Mutational analysis of an antibody Fv designed against the transcriptional regulator TrmB

Target, TrmB from Candidatus Roizmanbacteria (possibly a single domain): MKKILKKIGLTDNEAKLYIVALRNGPVTITTLAKNAGIKRTTTYSCVSNLKEKGLLSEGKIQKEKIYKAVDPDVLIDIVKTNQEKWHECQKELETIVPQLKAVINNKANISKIEIYEGLKIYGI

Starting Fv: VH: QVQLLESGAELARPGASVKLSCKASGYTSTGKLIQWVRQRPGQGLEWIGAIYLHSGLPRYSQKFKGKATLTADTSSSTASMQLSSLASEDSAVYYCARIGNDYGYWGQGTSVTVSS VL: DIQMTQSPSSLSASLGGKVTITCKANQDIYNWLAWYQHKPGKGPRLLIYYGDDLKSGISSRFSGSGSGRDYSFSISNLEPEDAATYYCLQELNYPLTFGGGTKLEIK

Here is the predicted structure of the unmutated complex.
Amino acid sequence: MKKILKKIGLTDNEAKLYIVALRNGPVTITTLAKNAGIKRTTTYSCVSNLKEKGLLSEGKIQKEKIYKAVDPDVLIDIVKTNQEKWHECQKELETIVPQLKAVINNKANISKIEIYEGLKIYGI
Amino acid sequence: QVQLLESGAELARPGASVKLSCKASGYTSTGKLIQWVRQRPGQGLEWIGAIYLHSGLPRYSQKFKGKATLTADTSSSTASMQLSSLASEDSAVYYCARIGNDYGYWGQGTSVTVSS
Amino acid sequence: DIQMTQSPSSLSASLGGKVTITCKANQDIYNWLAWYQHKPGKGPRLLIYYGDDLKSGISSRFSGSGSGRDYSFSISNLEPEDAATYYCLQELNYPLTFGGGTKLEIK
């Protein structure tokens, strides 16, 4: 379970927190941190990242924030969205690679072009 | 900004089926979700179900299982809802929407009229 | 399923006045609640989300409050354009469920 979540881009802590949120329903940061065995300060940053990835939804109880896991079906949609992005990136690179090869063969410009358009999965 | 464009009005006979479509654009985040809502004449809003555009995985309100079938076409960014075995009580305006948090994007509505 | 009981079902109010509409859930929904305005021939318009947060571009005459199971929505300084049907919507769990609606008339 955690291994596949990490393959799609979650850190080890993010994967643990997502699983805790799935099991427990709406929970506070304190409960997330406790049940995952993760420091409260680290839990704040992980929760922020999970929200940005669309995996947690934020609610309220009085003045305190509470979080629930988004329906796990979203994980398949995220993976398929990324497949489409990489497929489009591949198409663009196929038209650009000849131009990049010409830059390599240009004696005066060999050191000028070190820009890498293809981002590594974890380099973003 | 998310924009949702629904297909045109439908007239149908009882027992027929119709297929409504919703073309989505402007999604900037993960999880491209389309939801469907019905309003019968003189009635309130009812949630029918939801589908993720890329995965094609649907969820249904129990009331609409067997009545509504949700599908998605990733290449055209279009969600579709088929309403089967139409009866007069299926006459309504049908909305596609992106609901949740600060999302509140709705199509213009598609009128379905079932008459004998 | 989460049931939303919205009241009143209709009300009439004067220009410049204030109205309050309530929704009660049959379980805690932790402010996963939105308020929508709906006019004939148009799609619903989001006014309030998370129970009390004003949607960008919506007048501050609209407000929401509440917690747990009990939520309120108010419109102050009523204008003719406020005549519409208003709905609460719980967003905690599928199926998403609307309140029965409140038809507001401006007299």
């Amino acid at each position: 379970m955690k291994k596949i979540l990490k393959k799609i881009g979650l850190t080890d802590n993010e994967a643990k927190l997502y699983i805790v949120a799935l099991r427990n329903g709406p929970v506070t940061i304190t409960t997330l941190a406790k049940n995952a065995g993760i420091k409260r300060t680290t839990t704040y940053s992980c929760v922020s990242n999970l929200k940005e990835k669309g995996l947690l939804s934020e609610g309220k109880i009085q003045k305190e924030k509470i979080y629930k896991a988004v329906d796990p079906d979203v994980l398949i949609d995220i993976v398929k969205t990324n497949q489409e992005k990489w497929h489009e990136c591949q198409k663009e690179l196929e038209t650009i690679v000849p131009q990049l090869k010409a830059v390599i063969n240009n004696k005066a410009n060999i050191s000028k072009i070190e820009i890498y358009e293809g981002l590594k999965i974890y380099g973003i | 900004q998310v924009q949702l464009l629904e297909s045109g009005a439908e007239l149908a006979r009882p027992g027929a089926s119709v297929k409504l479509s919703c073309k989505a654009s402007g999604y900037t985040s993960t999880g491209k979700l389309i939801q469907w809502v019905r309003q019968r004449p003189g009635q309130g809003l009812e949630w029918i179900g939801a589908i993720y555009l890329h995965s094609g995985l649907p969820r249904y309100s129990q009331k609409f299982k067997g009545k509504a079938t949700l599908t998605a076409d990733t290449s055209s960014s279009t969600a579709s809802m088929q309403l089967s075995s139409l009866a007069s009580e299926d006459s309504a305006v049908y909305y596609c929407a992106r609901i949740g948090n600060d999302y509140g994007y709705w199509g213009q509505g598609t009128s379905v009229t079932v008459s004998s | 399923d989460i049931q939303m009981t919205q009241s009143p079902s209709s009300l009439s109010a004067s220009l410049g006045g204030k109205v309050t509409i309530t929704c009660k859930a049959n379980q805690d929904i932790y402010n996963w609640l939105a308020w929508y305005q709906h006019k004939p021939g148009k799609g619903p318009r989001l006014l309030i989300y998370y129970g009390d947060d004003l949607k960008s571009g919506i007048s501050s005459r609209f407000s929401g409050s509440g917690s747990g199971r009990d939520y309120s929505f108010s419109i102050s300084n009523l204008e003719p354009e406020d005549a519409a049907t208003y709905y609460c919507l719980q967003e905690l769990n599928y199926p998403l469920t609307f309140g029965g609606g409140t038809k507001l008339e401006i007299k």

Residues were numbered sequentially along each chain, not by an antibody convention. All structures and effects on binding were computed, and none was measured.

The site had two parts. The heavy chain lay against an acidic, partly hydrophobic helical face containing target D73, V74, D77 and I78. The light chain covered target P26 and the strands running from S57 to I61 and from I66 to K68, with light-chain W32 reaching across both strands.

In the first step, heavy-chain Y52E was adopted, and the binder was predicted to bind far more loosely than the starting design. The CDR-H2 tyrosine had packed against target D73, V74 and D77. The variant could not be placed reliably, but exchanging a ring for a carboxylate beside two aspartates probably cost packing and added repulsion.

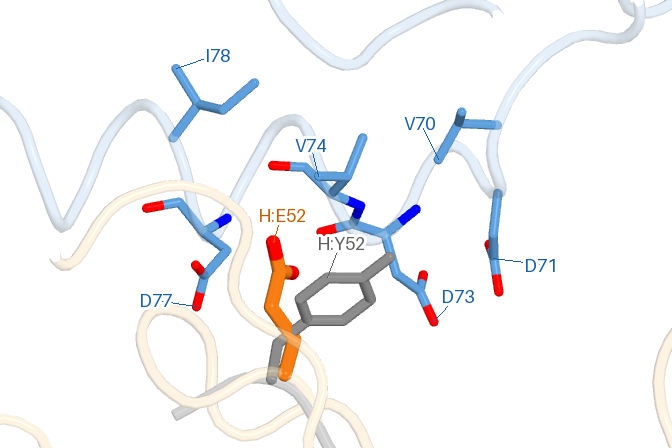
Heavy-chain Y52E overlaid on the earlier pose near target D73, V74 and D77, with the old side chain gray, the new one orange and target residues blue. Only one of the repeated predictions is pictured each time, with dashes for its possible hydrogen bonds; some don't hold up in repeat predictions, and the text doesn't count them.

Bearing heavy-chain R59Y, the binder was expected to bind less strongly. This CDR-H2 arginine had formed salt bridges with target D71 and D73. The new pose was uncertain, but neutral tyrosine cannot form those ion pairs, a likely reason for the loss.

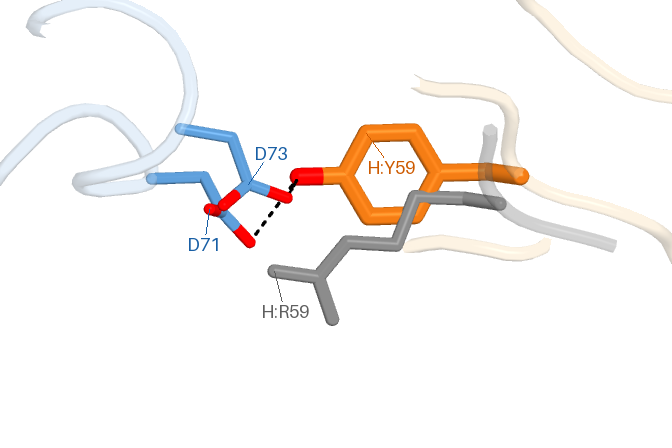
Heavy-chain R59Y beside target D71 and D73.

With light-chain Y30D, predicted affinity decreased sharply. The CDR-L1 tyrosine had rested on target P26, I61 and I66, while its backbone hydrogen-bonded to that of K60. No dependable pose emerged, though a short, charged side chain would be a poor cover for this hydrophobic patch.

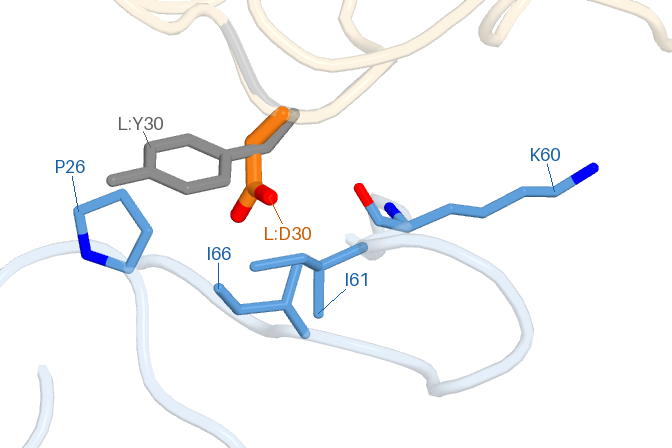
Light-chain Y30D overlaid on the earlier pose near target P26, K60, I61 and I66.

With heavy-chain L53Y/L57F and light-chain Y30W in place, modelled binding was weaker. In CDR-H2, L53 had only grazed target D77 and L57 had lain against target D73. All three mutations added bulk, so crowding was possible, but the pose was unresolved and no single mutation could be blamed.

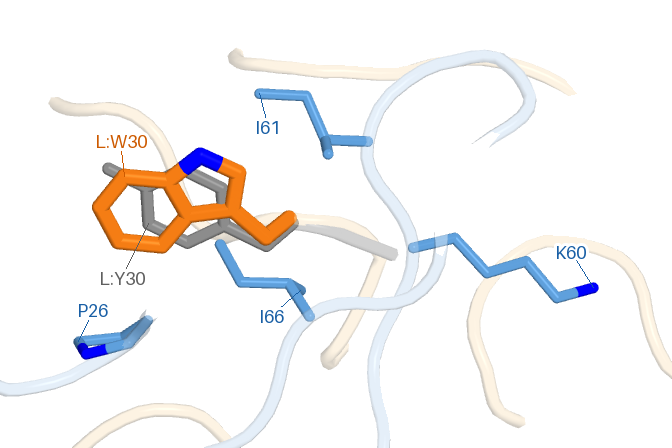
Light-chain Y30W with target P26, K60, I61 and I66.

Introduced into the still unchanged starting design, heavy-chain T30P produced a predicted gain in binding. The CDR-H1 threonine had hydrogen-bonded to the backbone of target K53 and touched I78. Proline gave up that bond and packed against target K53, G54 and I78. Its compact ring may have fitted this surface better or stiffened the loop. This variant became the best design so far and the basis for the following steps.

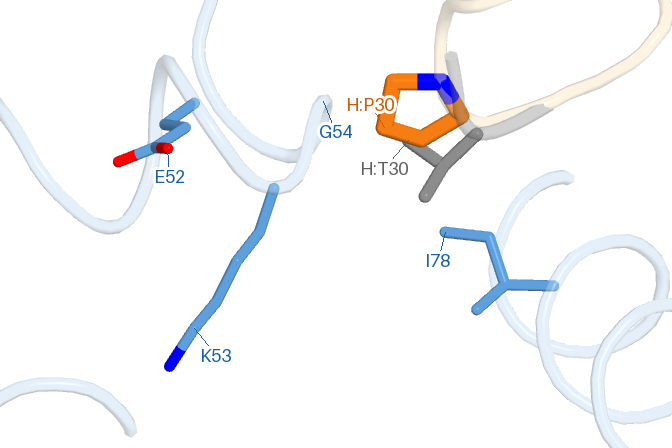
Heavy-chain T30P near target K53, G54 and I78.

Heavy-chain K32L with light-chain D53E/L92F made little difference to computed binding and was not kept. Light-chain E53 turned a marginal contact with target K60 into a salt bridge. In CDR-L3, F92 retained the backbone hydrogen bond to target K68 and added packing on P26 and K68. However, heavy-chain position 32 lost its backbone hydrogen bond to target D77, and heavy-chain P30 left target K53 and G54. These and other gains and losses may have cancelled.

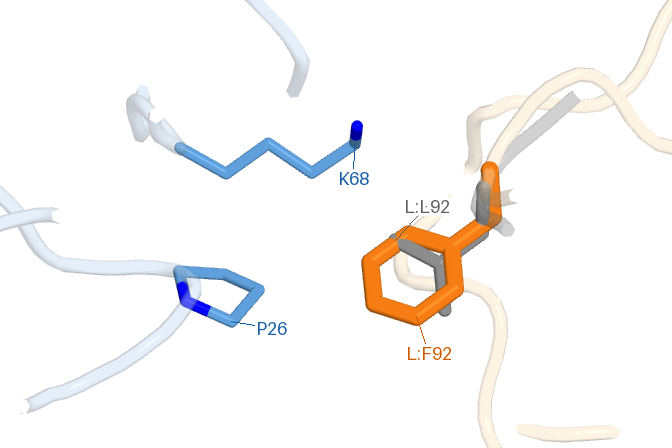
Light-chain L92F beside target P26 and K68.

Once heavy-chain Y52W and light-chain N31R/Y50F were adopted, the binder was predicted to bind much more loosely. Light-chain N31 had packed on target K60, and Y50 on target E58. Arginine might have been repelled by that lysine, or tryptophan might have crowded the helix, but without a trustworthy pose or single mutants the cause remained open.

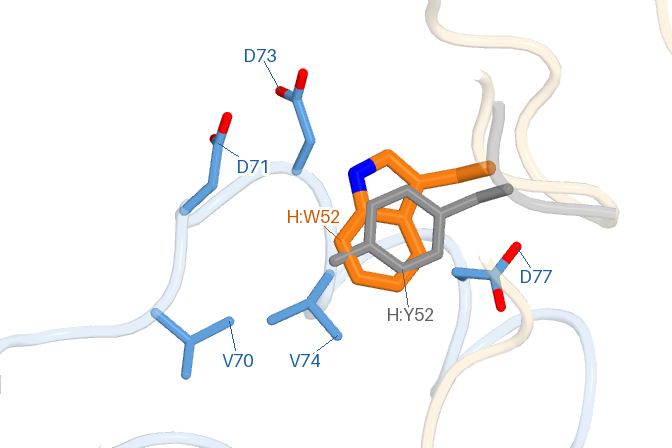
Heavy-chain Y52W near target D73, V74 and D77.

Bearing light-chain Y30P, the binder was expected to bind less strongly. Proline preserved the backbone hydrogen bond with target K60 and the packing on I61 and I66, but no longer reached P26. This suggested that a small nonpolar ring did only part of the tyrosine's job.

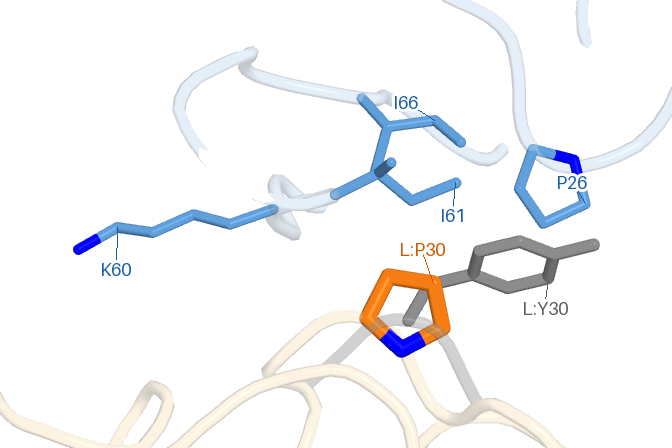
Light-chain Y30P with target P26, K60, I61 and I66.

With light-chain Y30R, predicted affinity fell steeply, and the binding geometry was uncertain. Arginine has length but would bring a charge to the patch formed by target P26, I61 and I66. Together with the aspartate result, this implied that neither charge could stand in for the aromatic ring.

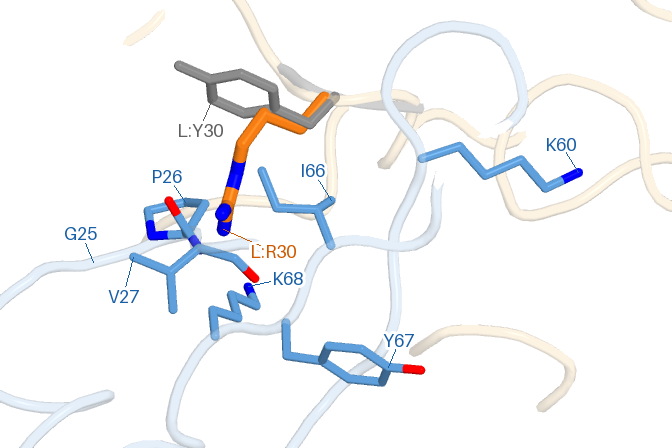
Light-chain Y30R overlaid on the earlier pose near target P26, K60 and I66.

With heavy-chain P30Q and light-chain N31E/Y50H in place, modelled binding was weaker than for the best design so far. Heavy-chain Q30 touched target G54 but not K53 or I78, and light-chain H50 only brushed target E58 and K60. Light-chain E31 gained a salt bridge to target K60, which apparently did not offset the packing lost at the other two positions.

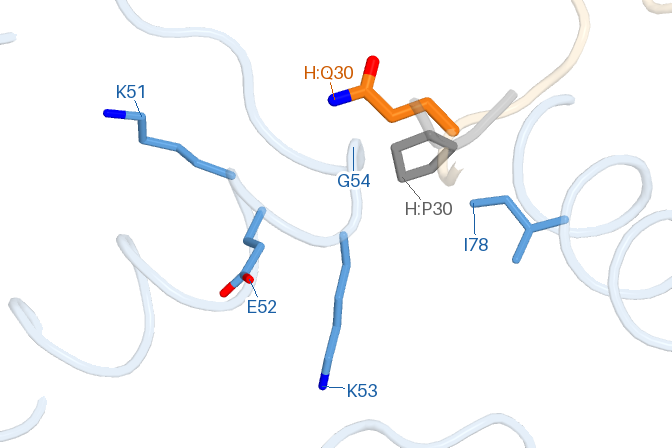
Heavy-chain P30Q near target K53, G54 and I78.

Introduced into the best design so far, heavy-chain R59K produced no net change in predicted binding and was not retained. Lysine maintained both salt bridges with target D71 and D73. Set beside the tyrosine result, this suggested that positive charge mattered more than the particular side chain.

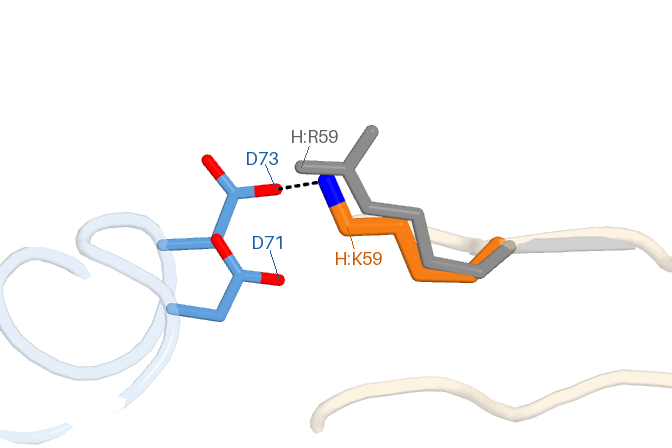
Heavy-chain R59K beside target D71 and D73.

Light-chain D52T left computed binding about the same and was not carried forward. In CDR-L2, a salt bridge with target K60 became a hydrogen bond to the same residue. A neutral polar partner seemed sufficient here.

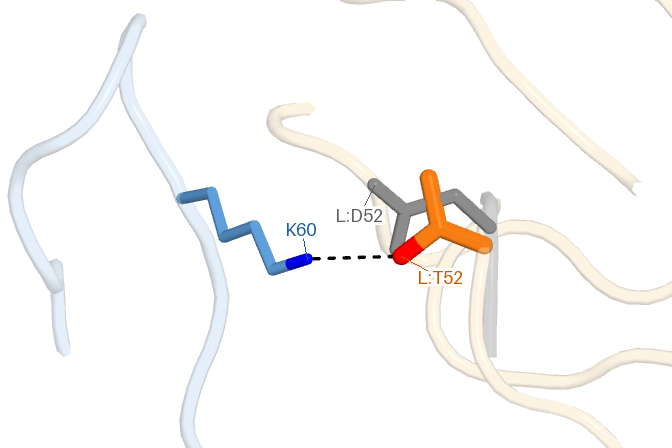
Light-chain D52T beside target K60.

Once heavy-chain L57S was adopted, the binder was predicted to bind much as before. Leucine had packed on target D73 and I76, whereas serine hydrogen-bonded to D73. Heavy-chain Y52 and S55 picked up contacts with target D71 and D73, respectively, while heavy-chain H54 lost target T81. The exchange appeared even, and leucine stayed.

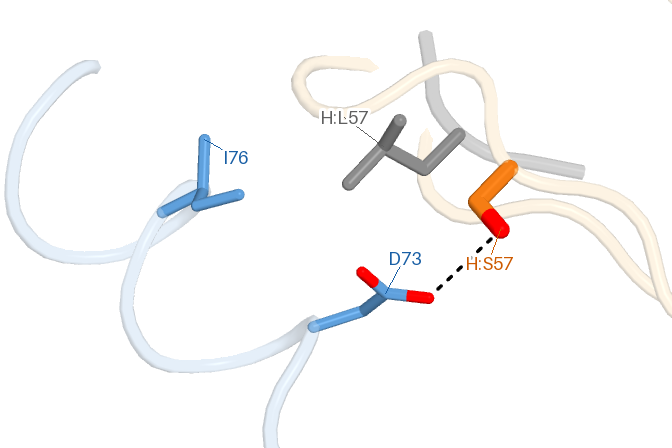
Heavy-chain L57S near target D73 and I76.

Bearing heavy-chain L57H, the binder was expected to bind with essentially unchanged strength. Histidine both packed on and hydrogen-bonded to target D73 but lost I76, and heavy-chain H54 again left target T81. In this pose, position 57 seemed able to trade hydrophobic contact for polar contact. Leucine was again retained.

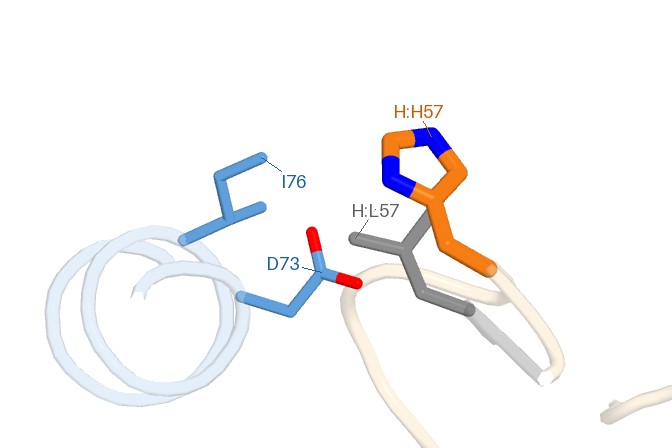
Heavy-chain L57H near target D73 and I76.

With heavy-chain S55F, predicted affinity decreased. The CDR-H2 serine had packed against target I76 and D77 and made a backbone hydrogen bond to D77. Phenylalanine kept only the I76 contact, and heavy-chain P30 lost target I78. The large ring probably held the loop away from the helix.

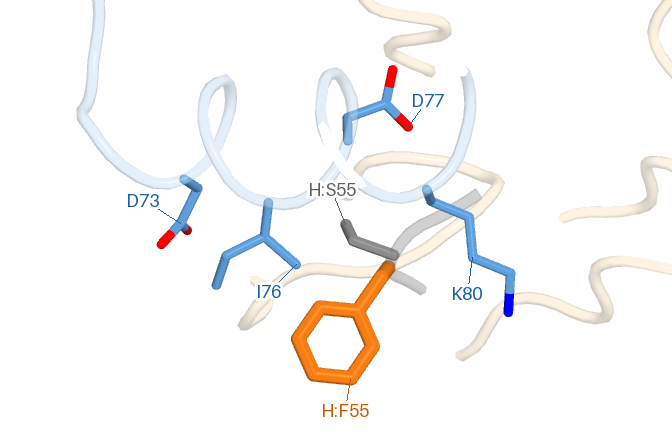
Heavy-chain S55F near target I76 and D77.

With heavy-chain G31S and light-chain Y30L/W32Y in place, modelled binding was far weaker, and no reliable pose was found. Heavy-chain G31 had lain just within reach of target V74, D77 and I78. Light-chain W32 had spanned target P26 and both strands and hydrogen-bonded to S57. Shrinking two neighboring aromatics plausibly stripped away much of this packing, although the three effects could not be separated.

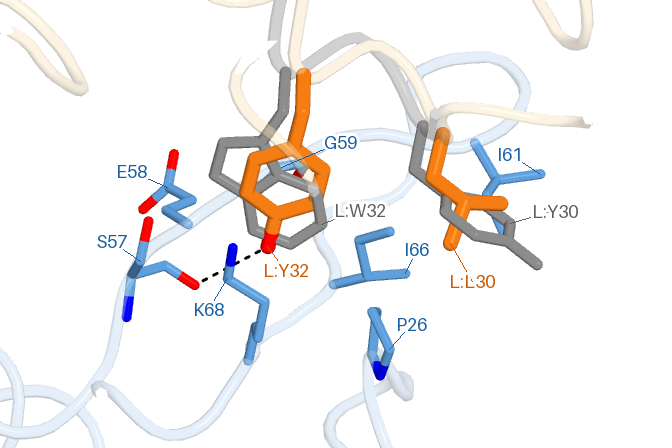
Light-chain Y30L/W32Y with target P26, S57, E58, G59, I61, I66 and K68.

Introduced into the best design so far, heavy-chain L57I with light-chain L92F/Y94Q produced a large predicted gain in binding, and the variant was kept. The pose shifted. Heavy-chain I57 packed on target D77, I78 and T81, further along the helix than leucine had. Heavy-chain P30 moved to target E52, Y52 reached target G54, and the backbone of S55 hydrogen-bonded to target K85. Light-chain F92 again added packing on target P26 and K68. Light-chain Y94 had made only slight contact with target D71, and glutamine made no lasting contact. No mutation was tested alone, and L92F had also appeared in a neutral combination, so the gain could be assigned only to the set.

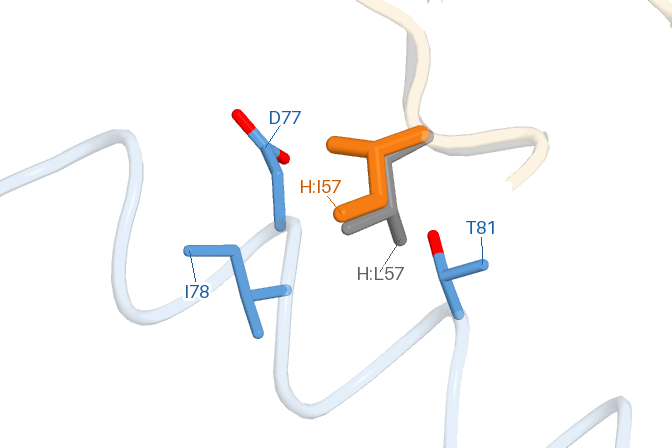
Heavy-chain L57I near target D77, I78 and T81, with the old binder overlaid on the new pose.

This variant was the best overall, carrying heavy-chain T30P/L57I and light-chain L92F/Y94Q. It was predicted to bind far better than the starting design, although its interface was modelled with only moderate confidence.

Final Fv: VH: QVQLLESGAELARPGASVKLSCKASGYTSPGKLIQWVRQRPGQGLEWIGAIYLHSGIPRYSQKFKGKATLTADTSSSTASMQLSSLASEDSAVYYCARIGNDYGYWGQGTSVTVSS VL: DIQMTQSPSSLSASLGGKVTITCKANQDIYNWLAWYQHKPGKGPRLLIYYGDDLKSGISSRFSGSGSGRDYSFSISNLEPEDAATYYCLQEFNQPLTFGGGTKLEIK

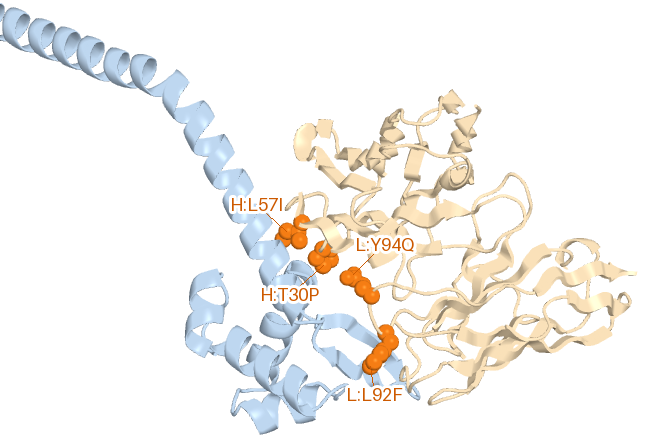
The final complex, with the target pale blue, the binder pale orange and side chains that differ from the start shown as orange spheres.

Overall, the predictions favored aromatic cover over target P26 and the adjacent strands. Light-chain W32 made the broadest contact in both poses, flanked in the final design by light-chain Y30 and F92. Every variant that replaced light-chain Y30 fared worse, and either charge alone was very costly. Target K60 had an acidic partner in both poses, finally light-chain D53, but variants that added salt bridges to it showed no net predicted gain.

On the helical side, the predictions favored a positive charge at heavy-chain 59, which ultimately paired with target D77, along with tyrosine at heavy-chain 52, a small residue at 55 and proline at 30. Heavy-chain 57 tolerated polar residues in the earlier pose, while the best design placed isoleucine there against target I78 and T81. The main changes to avoid were an acid at heavy-chain 52, loss of the charge at heavy-chain 59, a bulky ring at heavy-chain 55, and a charged or smaller residue at light-chain 30.